# Shaping a minibinder for an HPt domain

The target is an HPt (histidine phosphotransfer) domain-containing protein from Lachnospiraceae, possibly just one domain of the full protein.

Target sequence: MLTIEKLKEYGADTDEGLKRCMGNEGLYLRLAAMAAQQPEFGQLENYIKDHDMKSAFQAAHSLKGVIGNLSITPLYEKVCEITELLRYESPADYDDLVKTIIELRDKYRSLCE

Starting binder, 63 residues: SEEEKIKKAKEKAIEILKEEGVDFEKLEKKDPEERKRNLNFLVYAVVHLYGLLPQKQMDYLNQ

This is the structural model for those sequences.
């Protein structure tokens, strides 16, 4: 079960996240638990595998918006990195970036168990 | 219309936030600019996570 303490251990800025949720801890934890299950993680992985960089950007941008709103900082930082690279179609090891994002997502999901 | 769909999604998100206990009466009292930014973030997150709009329309919520 997700808790503020688990999110802090993960590296989330829970003070900021609670502020964005008007101090409502239950709402923050519910939205954070839902965000861990976003389908865009798998979509991003598949689009990169298929070399569909425009769709990959849209999936990454969606993740950035939600994860950023909830202040899930370690995941947000990596999603920001891949989003900017995709925005400008920059050369990068996208497979490695996605692998890191999926690993961070899996750790995040384990907090919700 | 697209504009009506976006409006209805925002209205539904506000209903969900009210059911969760968000007090909209106090949002405008002391720091309305910060409260407005936080509400905009909450509306975006609820619309997205509850699937109230297709993904391609999400960017227009922050306009």
């Amino acid at each position: 079960m997700l808790t503020i303490e688990k999110l802090k251990e993960y590296g989330a800025d829970t003070d900021e996240g609670l502020k964005r949720c008007m101090g409502n801890e239950g709402l923050y934890l519910r939205l954070a638990a839902m965000a861990a299950q976003q389908p865009e993680f798998g979509q991003l992985e598949n689009y990169i595998k298929d070399h569909d960089m425009k769709s990959a950007f849209q999936a990454a941008h969606s993740l950035k918006g939600v994860i950023g709103n909830l202040s899930i900082t370690p995941l947000y930082e990596k999603v920001c990195e891949i989003t900017e690279l995709l925005r400008y179609e920059s050369p990068a090891d996208y497979d490695d970036l996605v692998k890191t994002i999926i690993e961070l997502r899996d750790k995040y999901r384990s907090l919700c168990e | 219309s697209e504009e009506e769909k976006i409006k209805k999604a925002k209205e539904k998100a506000i209903e969900i936030l009210k059911e969760e206990g968000v007090d909209f009466e106090k949002l405008e009292k002391k720091d309305p600019e910060e409260r407005k930014r936080n509400l905009n973030f909450l509306v975006y997150a609820v619309v997205h996570l509850y699937g109230l709009l297709p993904q391609k329309q999400m960017d227009y919520l922050n306009q």

The site is mostly helical. It spans the target's Lys19 to Glu40, including loop residues Met22, Asn24 and Gln38, and a second stretch around His61 to Leu70.

All structures and binding effects described here come from computation, and none has been measured. Each trial mutates the template, meaning the best binder so far.

## Trial 1: H48F

Problem: Binder His48, in helix 3, hydrogen-bonds to the target's Gln38, Glu40 and Ser62 and rests against Val66. What happens with H48F?

Solution: Computed binding is about level, so the template stays. Phenylalanine packs against the same residues, perhaps making up for the lost hydrogen bonds.

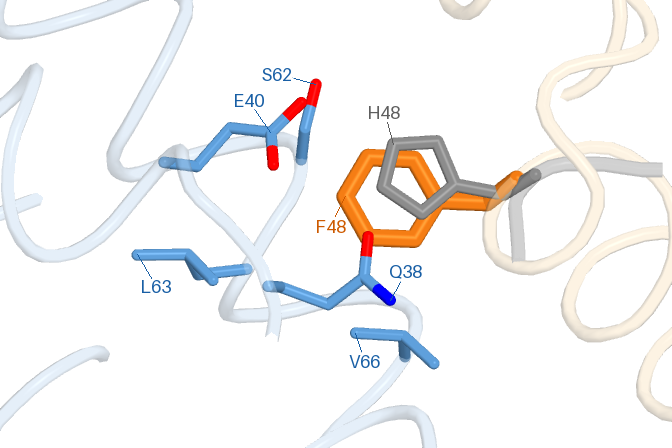
H48F beside target Gln38, Glu40, Ser62, Leu63 and Val66, with the old side chain gray, the new one orange and target residues blue. Here and below, any dashes link polar atoms that lie close in one sampled model; only those that persist from model to model count as bonds in the text.

## Trial 2: H48Y

Problem: How does H48Y, which offers a ring with a hydroxyl, compare with histidine's hydrogen bonds and packing?

Solution: Predicted affinity hardly moves, and histidine remains. Tyrosine covers the same patch and hydrogen-bonds to target Glu40. The position seems to accept polar and nonpolar rings alike.

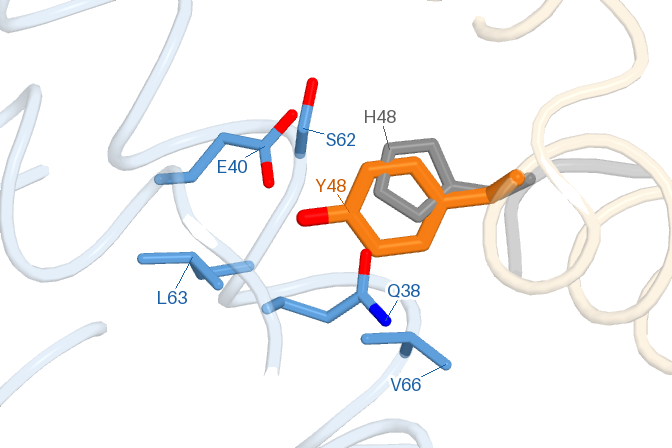
H48Y with target Gln38, Glu40, Ser62, Leu63 and Val66.

## Trial 3: E20D

Problem: Binder Glu20, in helix 1, contacts target Leu27, forms a salt bridge with Arg30 and makes a backbone hydrogen bond to Asn24. What does the shorter E20D do?

Solution: Little changes in computed binding, and the template stands. Aspartate stops packing against Arg30 but retains the salt bridge and other contacts, so length appears unimportant.

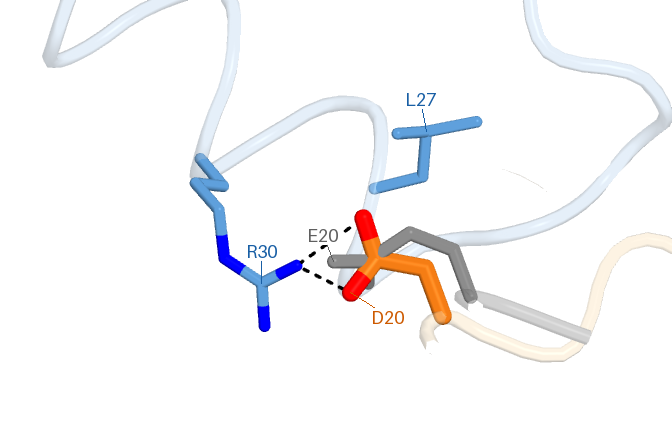
E20D with target Leu27 and Arg30.

## Trial 4: Y50N

Problem: Binder Tyr50, in helix 3, lies against target Met34. What follows from Y50N?

Solution: The mutation is predicted to be roughly neutral and is not kept. Asparagine only grazes Met34, suggesting that the ring contributes little.

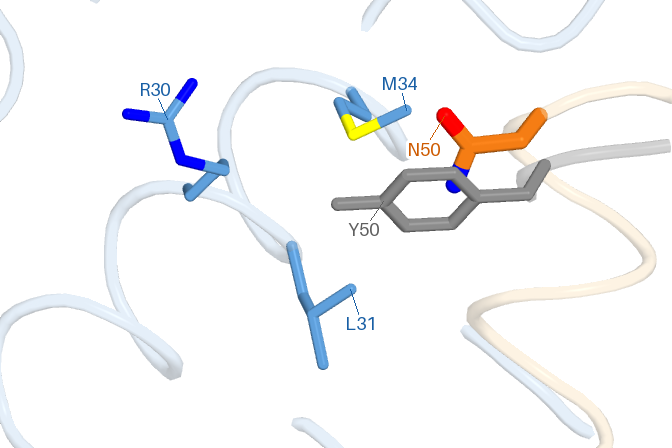
Y50N with target Arg30, Leu31 and Met34.

## Trial 5: V22A and Y44W

Problem: Binder loop residue Val22 brushes target Met22, Asn24 and Leu27, while Tyr44 in helix 3 sits on target Gly65. How do V22A and Y44W fare together?

Solution: Computed binding goes down, and both are dropped. Alanine skims only Asn24, and tryptophan finds no stable contact. Either mutation could be responsible.

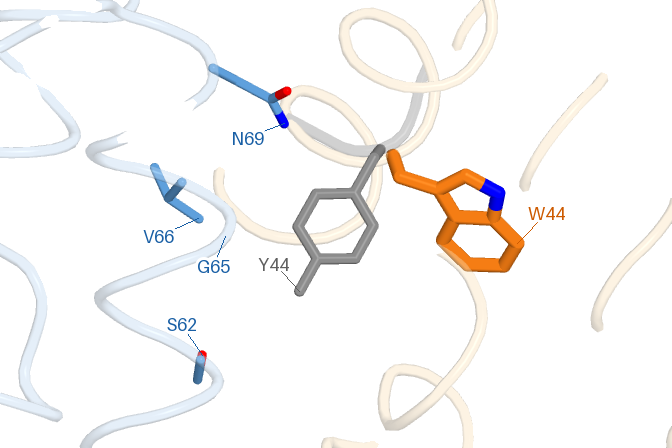
Y44W with target Ser62, Gly65, Val66 and Asn69.

## Trial 6: G21N

Problem: Binder loop residue Gly21 lightly touches target Asn24. What is the effect of G21N?

Solution: It is expected to hurt, so glycine stays. Asparagine touches Asn24 just as lightly, and the contacts offer no clear explanation. The loop may favor glycine's backbone freedom.

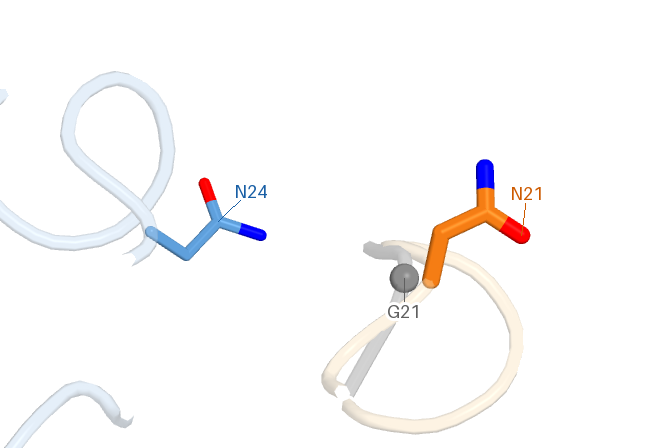
G21N with target Asn24.

## Trial 7: L42P

Problem: Binder Leu42, in helix 3, nestles against target Cys21, Met22 and Leu27. What does L42P do?

Solution: This mutation is predicted to destabilize the complex and is discarded. Proline reaches only Met22, and binder Glu20 loses its bond to target Asn24. Lacking an amide hydrogen, proline may also distort the helix.

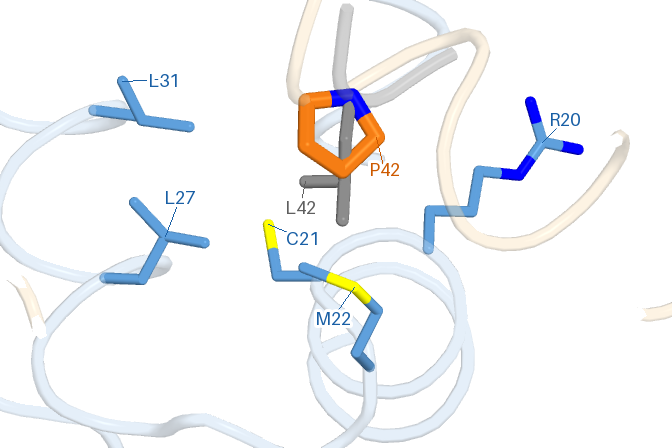
L42P with target Arg20, Cys21, Met22, Leu27 and Leu31.

## Trial 8: L49A

Problem: Binder Leu49, in helix 3, sits among target Leu31, Met34, Ala35, Gln38 and Val66. How does L49A perform?

Solution: Predicted affinity decreases sharply, so leucine stays. Alanine contacts only Met34, probably leaving a largely hydrophobic pocket unfilled.

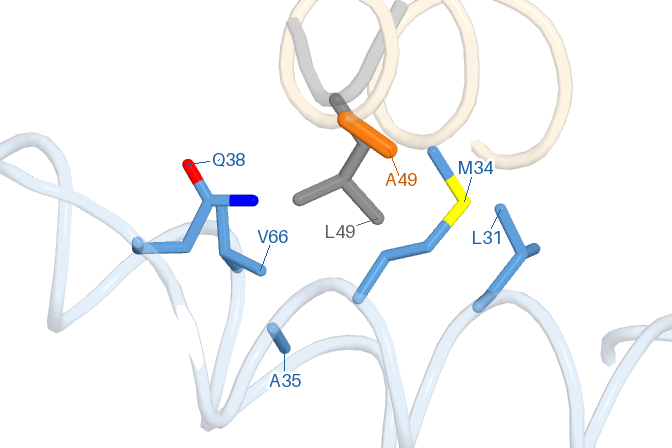
L49A with target Leu31, Met34, Ala35, Gln38 and Val66.

## Trial 9: A45T

Problem: Binder Ala45, in helix 3, makes glancing contact with target Leu31 and Asn69. What comes of A45T?

Solution: Computed binding goes up, and A45T enters the template. Threonine hydrogen-bonds to target Asn69 and packs against Leu70. Its hydroxyl and methyl groups seem well matched to this half-polar, half-greasy spot.

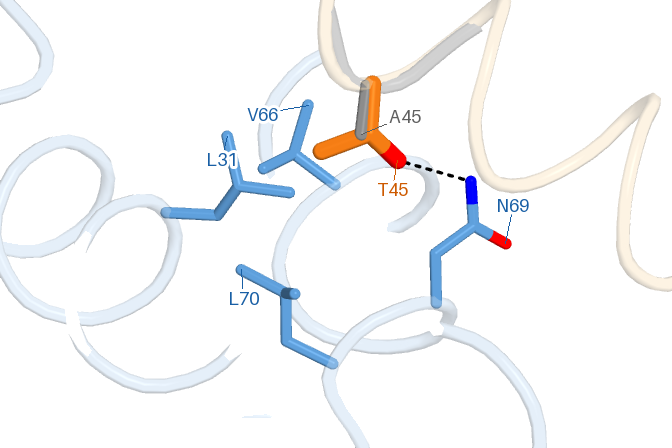
A45T with target Leu31, Val66, Asn69 and Leu70.

## Trial 10: V22F

Problem: Binder Val22 has only faint contact with target Met22, Asn24 and Leu27. What happens with V22F?

Solution: It is predicted to boost binding and is carried forward. The ring settles against target Cys21, Met22 and Leu27, likely covering hydrophobic surface that valine could scarcely reach. Binder Gly21 gains a backbone hydrogen bond to target Asn24, and binder Lys26 and Lys30 now meet Met22, although binder Leu42 loses its packing against Cys21 and Leu27.

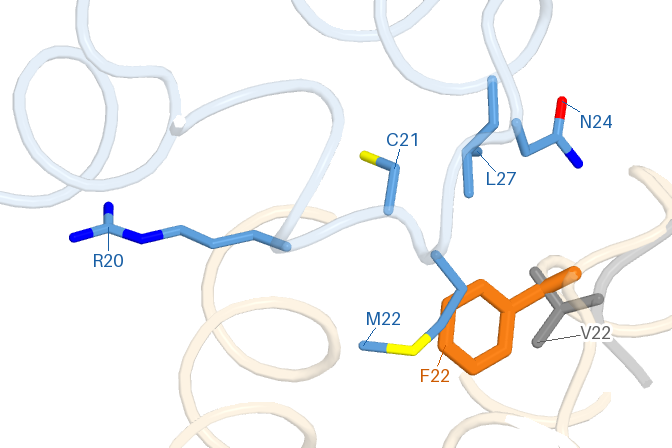
V22F with target Arg20, Cys21, Met22, Asn24 and Leu27.

## Trial 11: L42F and Y50F

Problem: Binder Leu42 now just grazes target Arg20 and Cys21, and Tyr50 still rests on target Met34. What do L42F and Y50F do together?

Solution: Computed binding goes down steeply, and neither is kept. Phe42 packs against target Arg20, Cys21 and Leu31, while Phe50 retains Met34. These contacts do not explain the drop. Crowding at position 42 is conceivable, but neither mutation is tested alone.

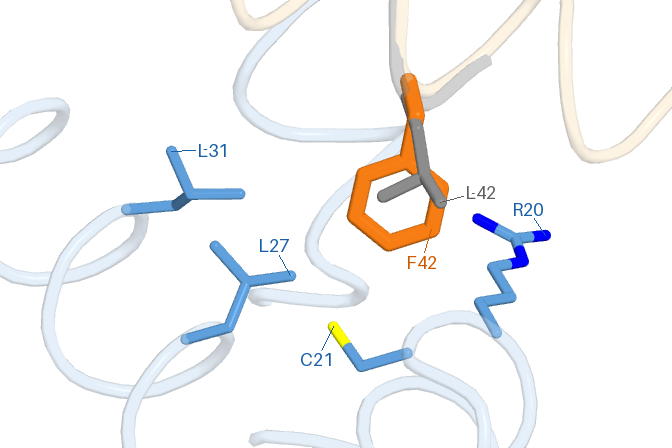
L42F with target Arg20, Cys21, Leu27 and Leu31.

## Trial 12: K26I

Problem: Binder Lys26, in helix 2, leans on target Met22. How does K26I fare?

Solution: It is predicted to diminish binding greatly, so lysine remains. Isoleucine still meets Met22, but binder Gly21 loses its bond to target Asn24 and binder Phe22 leaves Cys21. The branched side chain may displace the neighboring loop.

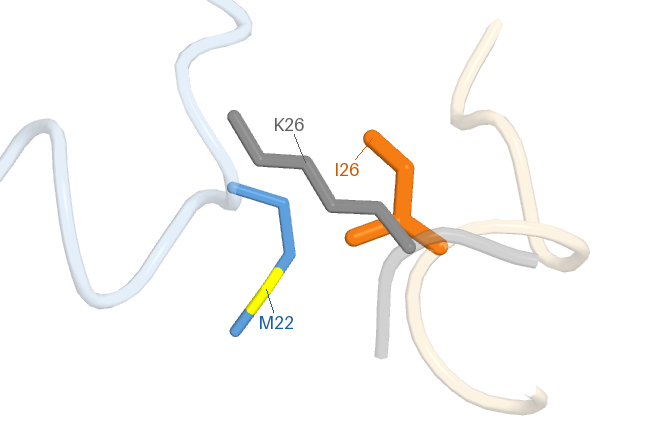
K26I with target Met22.

## Trial 13: E20N

Problem: Binder Glu20 pairs its charge with target Arg30 and also contacts Asn24 and Leu27. What does the uncharged E20N do?

Solution: Predicted affinity holds about steady, and the template is unchanged. Asparagine hydrogen-bonds to Arg30 and keeps the other partners. A polar group seems sufficient here, charged or not.

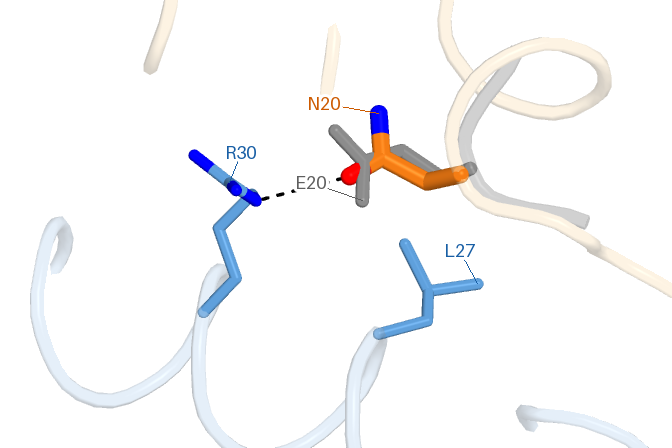
E20N with target Leu27 and Arg30.

## Trial 14: F41G and H48F

Problem: Binder Phe41, in helix 3, packs against target Arg20 and Asn69, with a backbone hydrogen bond to the latter. Binder His48 still bonds to target Gln38, Glu40 and Ser62. What results from F41G with H48F?

Solution: The pair is predicted to stabilize the complex, and both join the template. Gly41 retains the backbone bond, Phe48 packs against target Gln38, Glu40, Ser62 and Val66, and binder Tyr44 now reaches Val66. Removing the ring at 41 may let the helix sit better. H48F alone was neutral on an earlier template, but F41G is never isolated, so the credit stays with the pair.

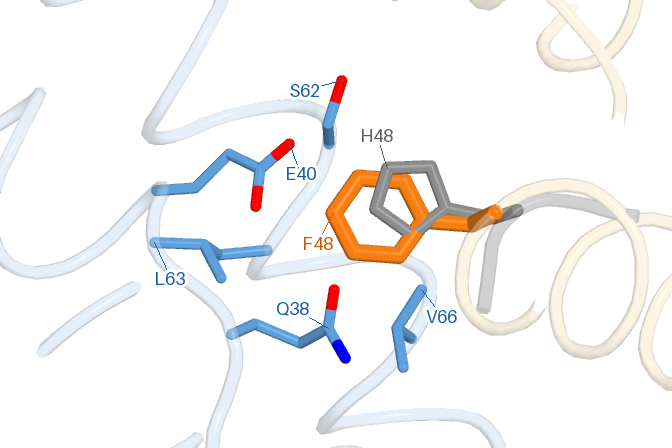
H48F with target Gln38, Glu40, Ser62, Leu63 and Val66.

## Trial 15: L17M

Problem: Binder Leu17, in helix 1, touches target Leu27. What changes with L17M?

Solution: Computed binding is essentially the same, and leucine stays. Methionine makes no lasting target contact, while binder Val46 picks up target Leu31. The original contact may be dispensable, or its loss offset.

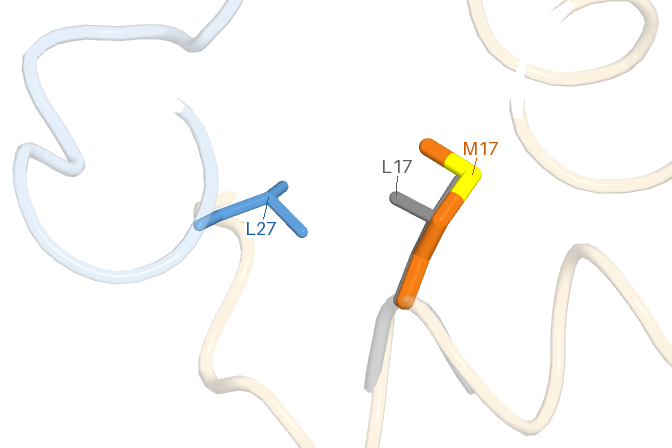
L17M with target Leu27.

## Trial 16: D23Y

Problem: Binder loop residue Asp23 barely reaches target Met22. What is the effect of D23Y?

Solution: It is expected to hurt badly and is set aside. Tyrosine has no steady target partner, binder Gly21 loses target Asn24, and binder Lys26 and Lys30 lose Met22. Aspartate may help shape the loop leading into helix 2.

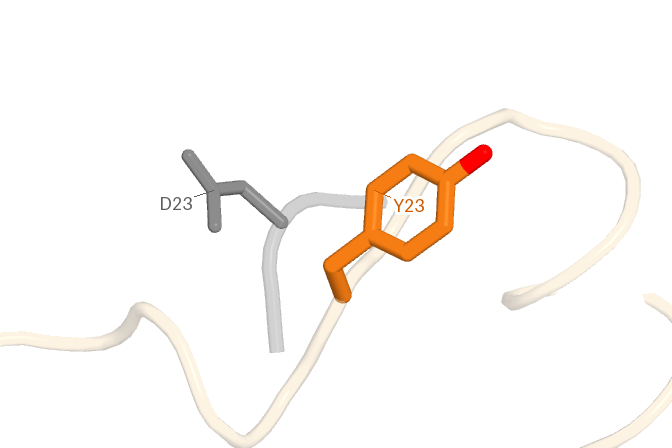
D23Y, with the old binder laid onto the new pose and no target residue close enough to draw.

## Trial 17: E34P

Problem: Binder Glu34, in helix 3, only brushes target Lys19. How does E34P turn out?

Solution: Predicted affinity decreases substantially, and the template is retained. Proline makes no steady target contact, binder Gly21 loses its bond to target Asn24, and binder Lys26 leaves Met22. The rigid residue may alter how helix 3 sits relative to the loop.

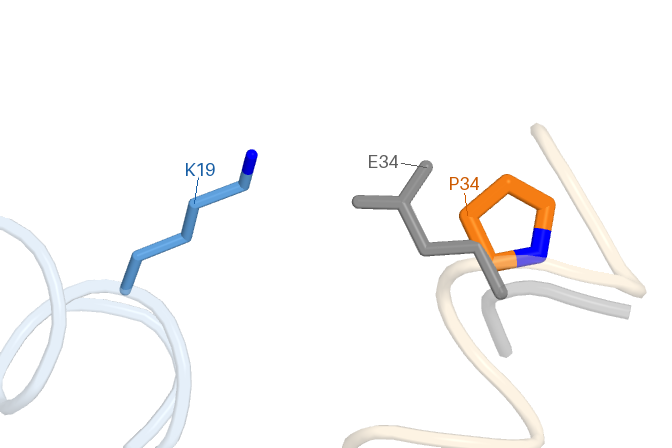
E34P with target Lys19.

## The best design

The best design comes from trial 14 and carries V22F, F41G, A45T and H48F. Its predicted binding is far better than that of the starting binder, and its interface is modelled with confidence.

Final sequence: SEEEKIKKAKEKAIEILKEEGFDFEKLEKKDPEERKRNLNGLVYTVVFLYGLLPQKQMDYLNQ

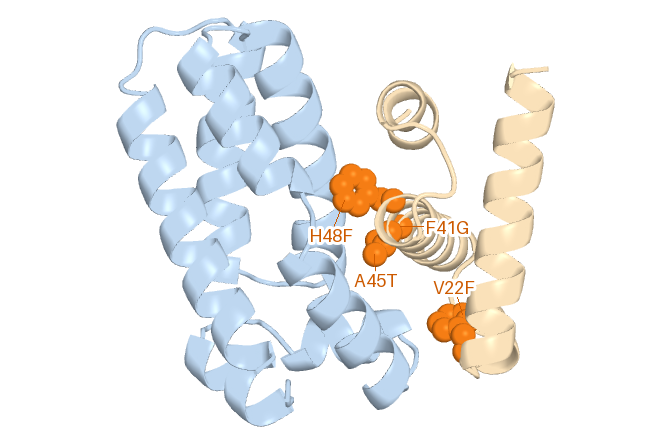
The final complex, with the target pale blue, the binder pale orange and side chains that differ from the start as orange spheres.

## What this target wants

The predictions favor two hydrophobic anchors: binder Leu49 in the pocket around target Leu31, Met34, Ala35 and Val66, and binder Phe22 over target Cys21, Met22 and Leu27. Binder position 45 favors threonine, which serves both target Asn69 and Leu70. Glycine at binder position 41 is favored together with phenylalanine at 48.

Other binder positions look more forgiving. Position 48 accepts several rings, position 20 accepts acidic or neutral polar side chains facing target Arg30, and positions 17 and 50 tolerate weaker contact.

The predictions argue against shrinking binder Leu49 to alanine, placing proline at 34 or 42, and combining V22A with Y44W or L42F with Y50F. They also favor keeping binder Gly21, Asp23 and Lys26, which touch the target modestly but probably hold the loop in place against its Met22 and Asn24.